Student: The target is an ArpU family phage packaging/lysis transcriptional regulator from Bacillaceae: MLSYLNKQLSKKERKSVIRYMTQYRNLDAIIRSKQMDLLPSHTVDYEEKPSQSVRNFHSEAETFAINVDEIEQYRRVKSRLDIVYDSIKPLQRTIWNESFIDGRYDVDIQVDNDISKRTYYREKNELICIVAECLGFGTN

The starting antibody Fv is: VH: QVQLKQSGPGLVQPSQSLSITCTVSGFSLDENFVHWVRQSPGKGLEWLGLIVGEYIKRYSPAFISRLSISEDNSKSQVFFKMNSLQADDTAIYFCARKVAGFERRGMDYWGQGTSVTVSS VL: DIVMTQSQKFMSTTVGDRVSITCKASQNINNYLAWYQQKPGQSPKLLIYSASNRHTGVPDRFTGSGSGTDFTLTISNMQSEDLADYFCQQSYDSEAITFGGGTKLEIK

Co-folded model of the target and the binder:
């Protein structure tokens, strides 16, 4: 993967990539929750609190546009992650499931799968780079 | 409404190339895998390769030297080409859709198959 | 390549019976296994994915079980329309997908 060797991720970009990978199996639920935020809520509770945050008001149109843009971003991420997950090597899929999603320690994954430290971290870094490129991170 | 329809020649002479077009409807080629699988009495089902969009292609190691898969998303068509056919390439050739995702779903919609006979 | 073995090529059964078809992988494939049904002159139809999940529209009498290397497709209350070939398929290695050799169900 020589194309990935010439790209650098900022710390912020790398954290974002890892967050999406960690949330991968929950993305549909996150999207549904954000879609529900676009609908009239609380039809059961007709009493409103007398106070609200004054400093954080947005117009209804601005709030709607922000939420729609965020939903579309999550949908795009979900679609691209679905393809990457199905296309990567078996070890890379194991690393995604066990390290990023399940939170297992790297050494435990190495021992359980009989993998050298060098091979494990090479594959883990390659995986992050593949996902980053698929999501559009790391361009210059 | 998901459909895969296949076209291509049924009789092929030895050493010639096989070309099959899989025309799809009801799903996007950019978001779904199209797999190629063949079936013969002697070898059963054999996976040949896959494509999703123009950017991910995979070929079975047994066929990689003579197999090419491509697509035209604007026409919803996937193109399968295999070179240097021999008698043991006689089989029914299928295209099949697979939904991408962590559920690792199977090939849920298949084309009708293209029966290919390599004479001699 | 990961070899998928269906040790019984033919199985004889009777309507109403419970039938179990086995599939063994040459290495651990976790639960990345699918089952297909194929009738003469037709394309394969997906029954089970991820070892135990029924595909949409598949009757409840079809049940998949197993993980690792040993997998089973069970048909409870066998029906005449279930007479077909059945294939397992691993997708653990997405660069070398392989199928079992198939099991044909026949009426006694």
């Amino acid at each position: 993967m020589l194309s990935y060797l010439n790209k650098q991720l900022s710390k912020k970009e790398r954290k974002s990539v890892i967050r999406y990978m960690t949330q991968y199996r929950n993305l549909d639920a996150i999207i549904r929750s954000k879609q529900m935020d676009l609908l009239p809520s609380h039809t059961v509770d007709y009493e409103e609190k007398p106070s609200q945050s004054v400093r954080n008001f947005h117009s209804e149109a601005e709030t709607f546009a922000i939420n729609v843009d965020e939903i579309e971003q999550y949908r795009r991420v979900k679609s691209r992650l679905d393809i990457v997950y199905d296309s990567i090597k078996p070890l890379q899929r194991t690393i995604w499931n066990e390290s990023f999603i399940d939170g297992r320690y790297d050494v435990d994954i190495q021992v359980d799968n009989d993998i050298s430290k060098r091979t494990y971290y090479r594959e883990k870094n390659e995986l992050i780079c593949i996902v980053a490129e698929c999501l559009g991170f790391g361009t210059n | 409404q998901v459909q895969l329809k296949q076209s291509g020649p049924g009789l092929v002479q030895p050493s010639q190339s096989l070309s099959i077009t899989c025309t799809v409807s009801g799903f996007s080629l950019d978001e779904n895998f199209v797999h190629w699988v063949r079936q013969s009495p002697g070898k059963g089902l054999e996976w040949l390769g896959l494509i999703v969009g123009e950017y991910i292609k995979r070929y079975s190691p047994a066929f990689i030297s003579r197999l090419s898969i491509s697509e035209d998303n604007s026409k919803s068509q996937v193109f399968f080409k295999m070179n240097s056919l021999q008698a043991d390439d006689t089989a029914i050739y299928f295209c099949a859709r697979k939904v991408a995702g962590f559920e690792r779903r199977g090939m849920d919609y298949w084309g009708q198959g293209t029966s290919v006979t390599v004479s001699s | 390549d990961i070899v998928m073995t269906q040790s019984q090529k033919f199985m004889s059964t009777t309507v109403g019976d419970r039938v179990s078809i086995t599939c063994k992988a040459s290495q651990n494939i976790n639960n990345y296994l699918a089952w297909y049904q194929q009738k003469p002159g037709q394309s394969p139809k997906l029954l089970i994915y991820s070892a135990s999940n029924r595909h949409t529209g598949v009757p409840d009498r079809f049940t998949g079980s197993g993980s690792g290397t040993d997998f089973t497709l069970t048909i409870s209350n066998m029906q005449s329309e279930d007479l077909a070939d059945y294939f397992c398929q691993q997708s653990y290695d997405s660069e070398a997908i392989t199928f079992g050799g198939g099991t044909k169900l026949e009426i006694k």

Tutor: Every effect here is a prediction from computed structures, and neither structures nor outcomes are measured.

Student: Numbering each chain sequentially, what does VH Y55L/G101T do?

Tutor: Predicted affinity falls sharply. VH Tyr55 only grazes target Ile83, and leucine finds no lasting partner. The backbone of VH Gly101 hydrogen-bonds to target Asp86, whereas threonine bonds backbone to backbone with target Asp114 in a different pose. The original fit may leave no room for a side chain at VH 101.

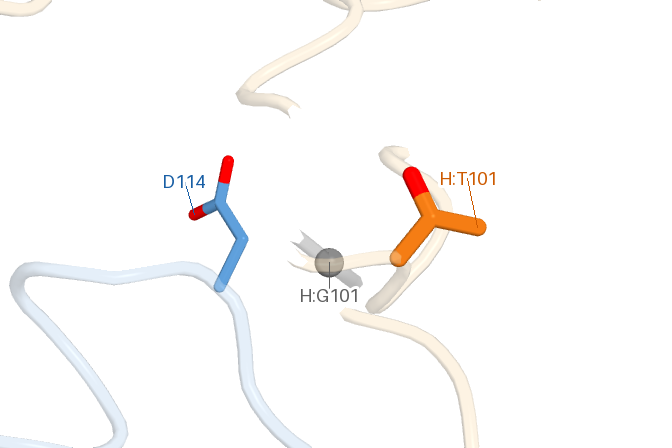
VH G101T near target Asp114, with the old binder laid onto the new pose, the old side chain gray, the new orange and target residues blue. Throughout, dashed lines are the polar contacts of just the one model drawn; some don't hold up in repeat predictions, and the text doesn't count them.

Student: What about VH I56T/F102L?

Tutor: This candidate is predicted to bind much worse. Originally, VH Ile56 rests against target Ser87, while VH Phe102 lies against target Tyr24, Arg25 and Tyr85, its backbone hydrogen-bonding to Tyr24. The candidate has no reliable pose, so contacts cannot explain the drop.

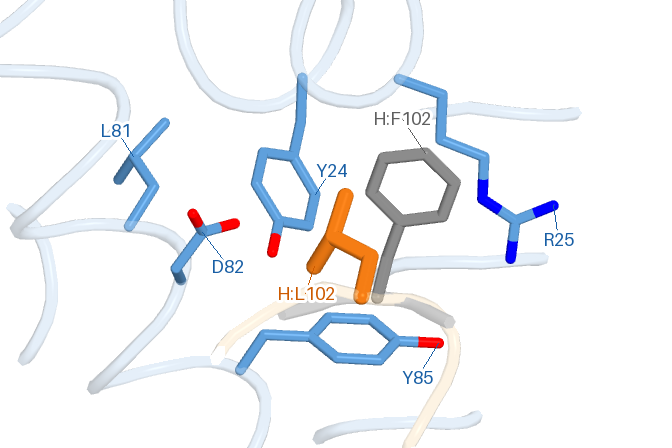
VH F102L laid onto the earlier pose, near target Tyr24, Arg25 and Tyr85.

Student: And VL Y32K/Y92M?

Tutor: The pair is predicted to be very damaging. VL Tyr32 leans on target Arg93; VL Tyr92 covers target Pro90 and hydrogen-bonds to Arg93 through its backbone. Flexible chains may replace those flat rings poorly, but the new pose is too uncertain to tell.

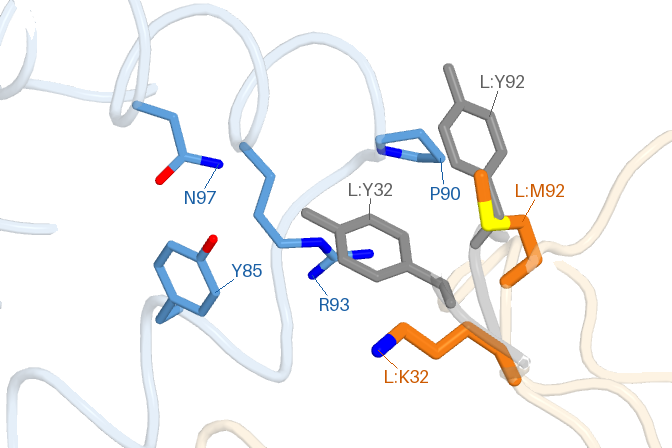
VL Y32K/Y92M with target Pro90 and Arg93.

Student: How does VH F102Y with VL S94R fare?

Tutor: Predicted affinity drops steeply. VH Tyr102 keeps target Tyr24 and Tyr85 but loses Arg25. VL Ser94 hydrogen-bonds to the backbone of target Ile88; arginine merely touches that residue and brings positive charge near target Arg93, possibly causing repulsion.

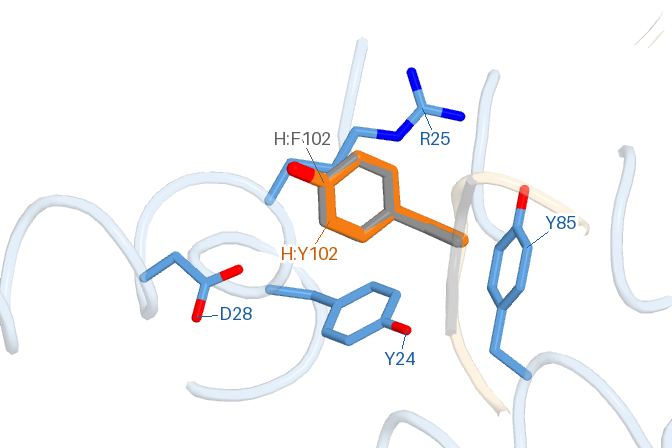
VH F102Y with target Tyr24, Arg25 and Tyr85.

Student: And VH F102Y with VL Y32L?

Tutor: It is predicted to bind far worse. VH Tyr102 retains phenylalanine's contacts, but VL Leu32 loses hold of target Arg93. That loss may matter, although the added hydroxyl at VH 102, shared with the previous candidate, is also suspect.

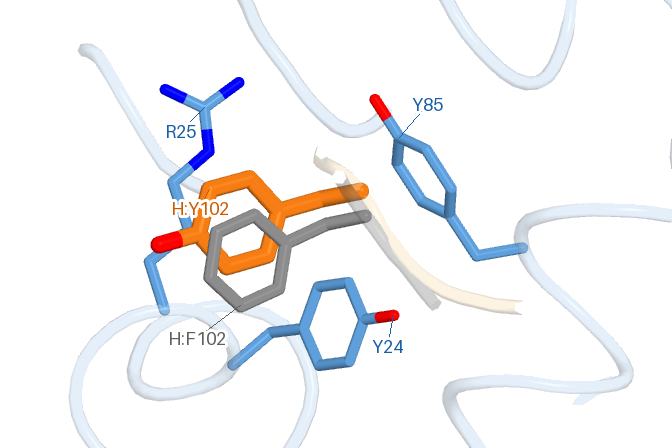
VH F102Y beside target Tyr24, Arg25 and Tyr85.

Student: What happens with VL Y92I/S94G?

Tutor: Predicted affinity falls. VL Ile92 preserves the contacts with target Pro90 and Arg93, but glycine lacks serine's hydroxyl for bonding to target Ile88. VL Tyr32 also slips off Arg93, suggesting a looser VL grip.

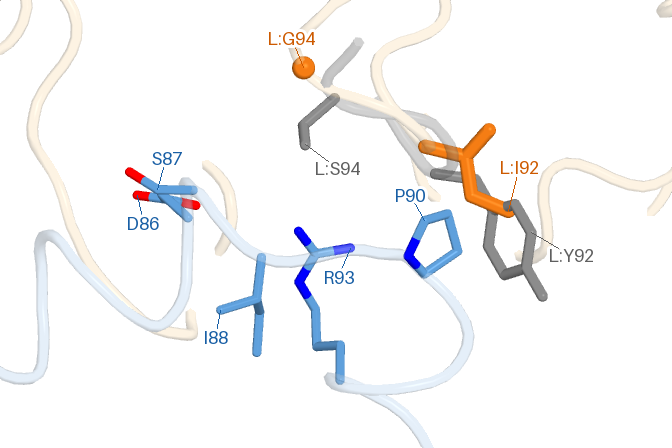
VL Y92I/S94G with target Ile88, Pro90 and Arg93.

Student: What of VH I56V/F102W?

Tutor: It is predicted to be tolerated, with no real gain, so the starting design stays. The shorter VH Val56 only brushes target Ile83 and Ser87. VH Trp102 keeps phenylalanine's contacts, so that site apparently accommodates a larger ring.

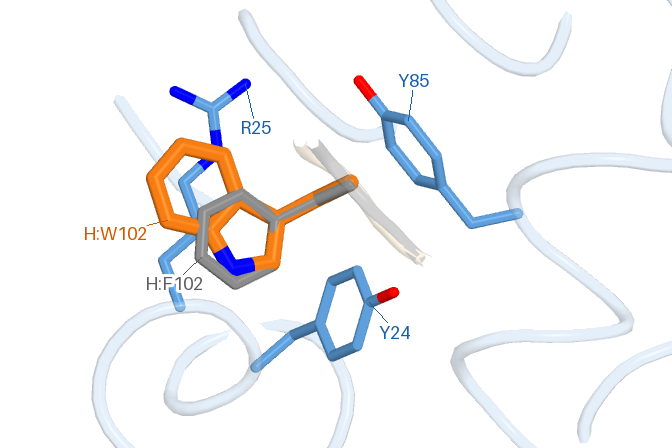
VH F102W with target Tyr24, Arg25 and Tyr85.

Student: And VH I56N/R104Y?

Tutor: The candidate is predicted to bind worse. VH Arg104 forms a salt bridge with target Asp86 and lies against Tyr85 and the like-charged Arg93. Neither new residue holds a contact, and VL Ser94 loses its bond to target Ile88. Either mutation could be responsible.

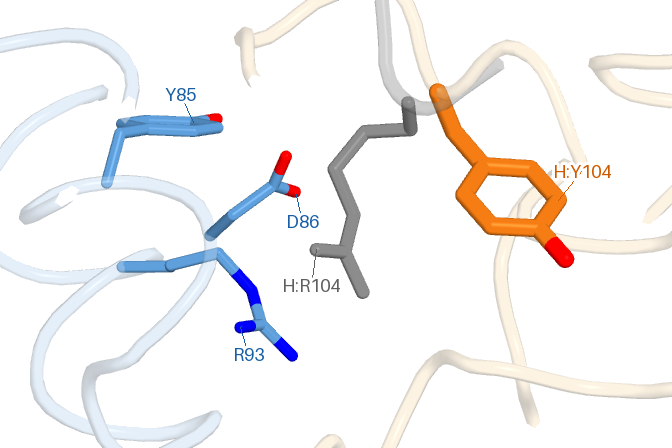
VH R104Y with target Tyr85, Asp86 and Arg93.

Student: What does VH V52T/Y55R give?

Tutor: Predicted affinity falls a long way. VH Val52 sits against target Ile83, which VH Tyr55 skims. Polar replacements may suit that hydrophobic spot poorly, though no dependable pose emerges to support this.

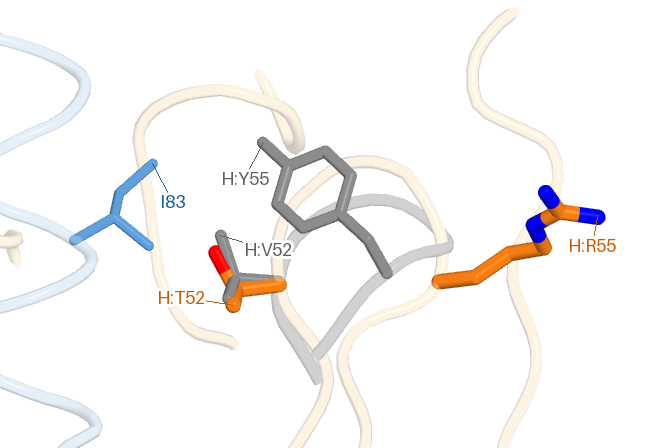
VH V52T/Y55R laid onto the earlier pose, near target Ile83.

Student: How about VH R58Q/F102M?

Tutor: Predicted affinity rises, making this the best design so far. VH Arg58 hardly reaches target Ser87, whereas glutamine hydrogen-bonds to its backbone. VH Met102 preserves phenylalanine's contacts. The new bond is a plausible cause, but methionine's flexibility could also contribute.

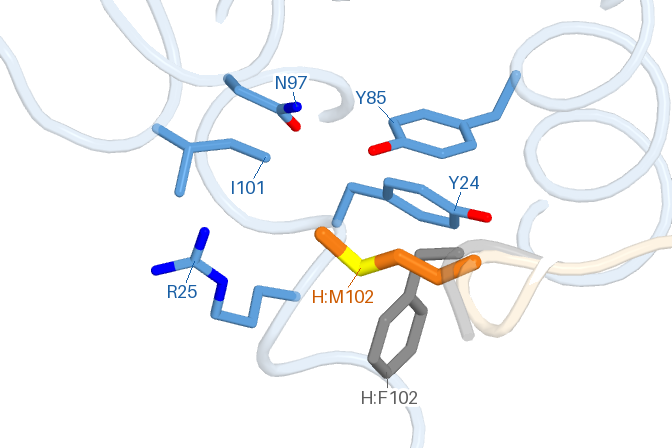
VH F102M with target Tyr24, Arg25 and Tyr85.

Student: On that background, what does VH I56V/M102G do?

Tutor: It is predicted to be severely damaging. VH 56 makes only glancing contact either way. VH Gly102 gives up the packing on target Tyr24, Arg25 and Tyr85, and VH Arg104 loses its contacts, including the salt bridge. Since valine appeared in a tolerated candidate, glycine is the likelier cause, perhaps by loosening CDR-H3.

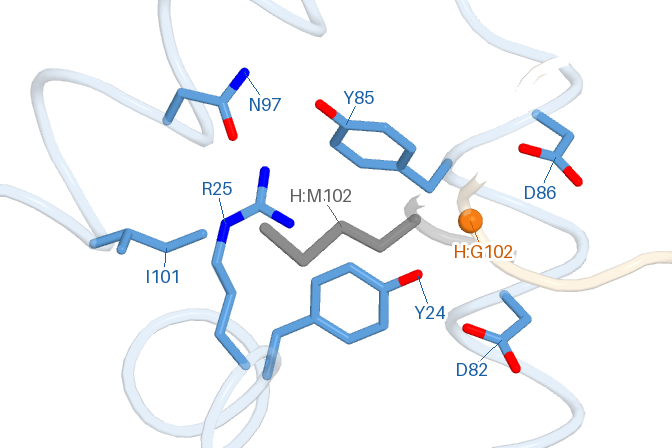
VH M102G with target Tyr24, Arg25, Tyr85 and Asp86.

Student: And VH A100P/R104K?

Tutor: This is predicted to bind better and becomes the best design so far. Like alanine, VH Pro100 nestles against target Asp82 and Ile83. VH Lys104 keeps none of arginine's contacts, and VH Met102 loses its backbone bond to target Tyr24. Contacts don't explain the gain; proline may stiffen the loop, or removing arginine may ease repulsion from target Arg93.

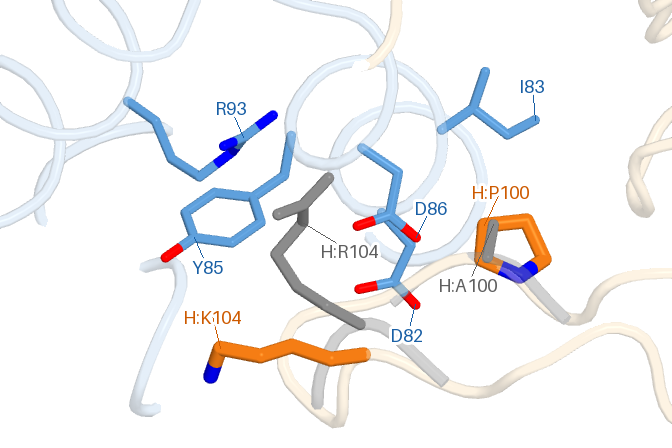
VH A100P/R104K with target Asp82, Ile83, Asp86 and Arg93.

Student: What about VH F33Y/V99H?

Tutor: Predicted affinity falls heavily. VH Phe33 rests on target Ile83 and Asp86; tyrosine keeps that packing and adds hydrogen bonds to the backbone of Ile83 and Ser87. VH 99 hardly meets Asp86 either way. However, VH Gly101 loses its bond to Asp86, so the larger residues may displace the loop.

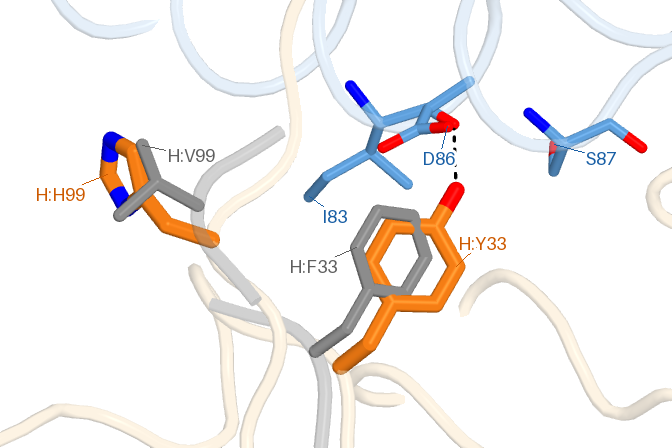
VH F33Y/V99H with target Ile83, Asp86 and Ser87.

Student: And VH Y55I with VL Y32R?

Tutor: Predicted affinity holds about level, so neither is kept. In the best design so far, VH Tyr55 hydrogen-bonds to target Arg80 and touches Ile83 and Cys134; isoleucine only packs against Arg80 and Cys134. VL Arg32 trades tyrosine's hydrogen bond to target Arg93 for a salt bridge with Asp86, while still lying against Arg93. VH Lys98 loses its own bridge to Asp86, so the changes may cancel.

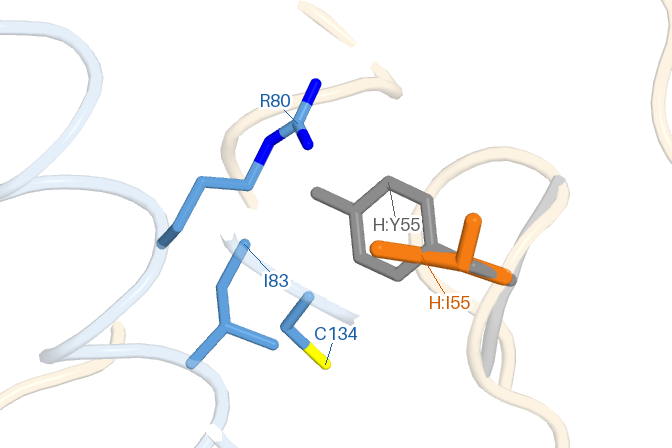
VH Y55I with target Arg80, Ile83 and Cys134.

Student: How does VH K57R/M102A do?

Tutor: It is predicted to bind about as well and is not adopted. VH 57 loses a faint contact with target Met1. VH Ala102 still reaches target Tyr24 and Tyr85, though not Arg25. VH Lys104 gains a salt bridge to target Asp86, perhaps offsetting VL contacts lost at Arg93 and Ser87.

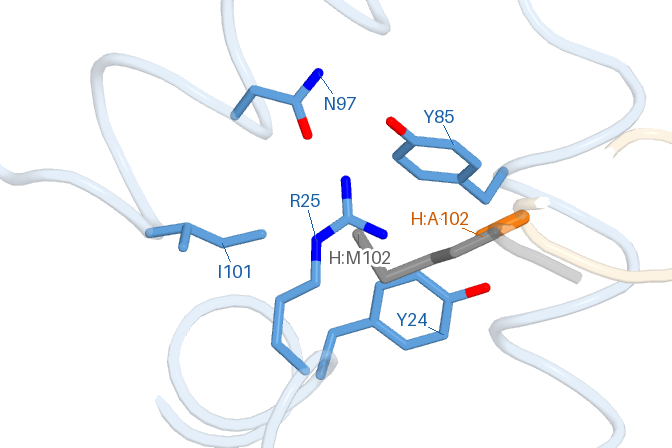
VH M102A with target Tyr24, Arg25 and Tyr85.

Student: What about VH Y55L with VL N31G?

Tutor: The pair is predicted to be advantageous and is kept. VH Leu55 retains only the packing against target Arg80, VL 31 has no stable contact before or after, and VH Lys98 loses its bridge to target Asp86. Contacts leave the gain unexplained. Still, leucine's success here points toward VH G101T as the first candidate's problem, although the background differs.

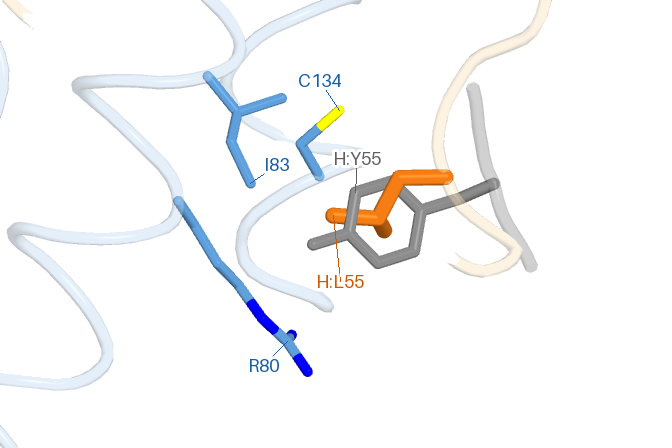
VH Y55L with target Arg80, Ile83 and Cys134.

Student: Which design is best overall?

Tutor: The one carrying VH Y55L/R58Q/A100P/F102M/R104K and VL N31G. It is predicted to bind far better than the start, with a confidently modelled interface: VH: QVQLKQSGPGLVQPSQSLSITCTVSGFSLDENFVHWVRQSPGKGLEWLGLIVGELIKQYSPAFISRLSISEDNSKSQVFFKMNSLQADDTAIYFCARKVPGMEKRGMDYWGQGTSVTVSS VL: DIVMTQSQKFMSTTVGDRVSITCKASQNINGYLAWYQQKPGQSPKLLIYSASNRHTGVPDRFTGSGSGTDFTLTISNMQSEDLADYFCQQSYDSEAITFGGGTKLEIK

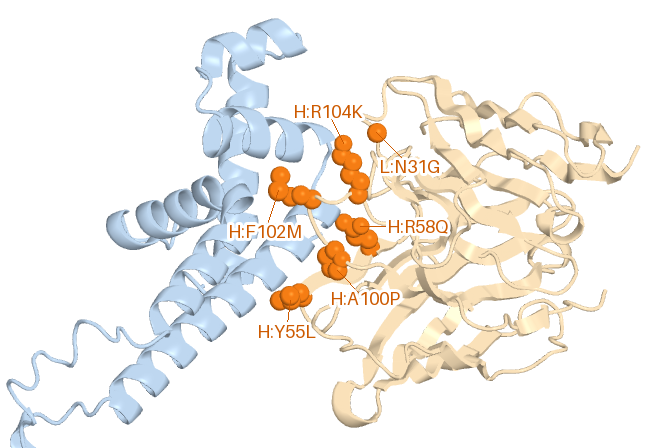
The whole final complex, with the target pale blue, the binder pale orange and changed side chains as orange spheres.

Student: What does this target want from a binder?

Tutor: The predictions favor nonpolar packing around target Asp82 to Ser87, from VH Phe33, Val52, Ile56 and Pro100, with Leu55 against Arg80. They favor glycine at VH 101, bonding to target Asp86, and neutral hydrogen-bonding groups, VH Gln58 and VL Ser94, for the backbone of target Ser87 and Ile88. VH 102 covers target Tyr24, Arg25 and Tyr85 with methionine, though tryptophan and alanine appear tolerated. VL Tyr32 and Tyr92 suit target Arg93 and Pro90.

Because mutations come in pairs, the cautions are tentative. The predictions disfavor threonine at VH 101, glycine or tyrosine at VH 102, polar residues at VH 52 and 56, added bulk at VH 33 and 99, and losing serine at VL 94. Extra hydrogen bonds or salt bridges alone do not ensure higher predicted affinity.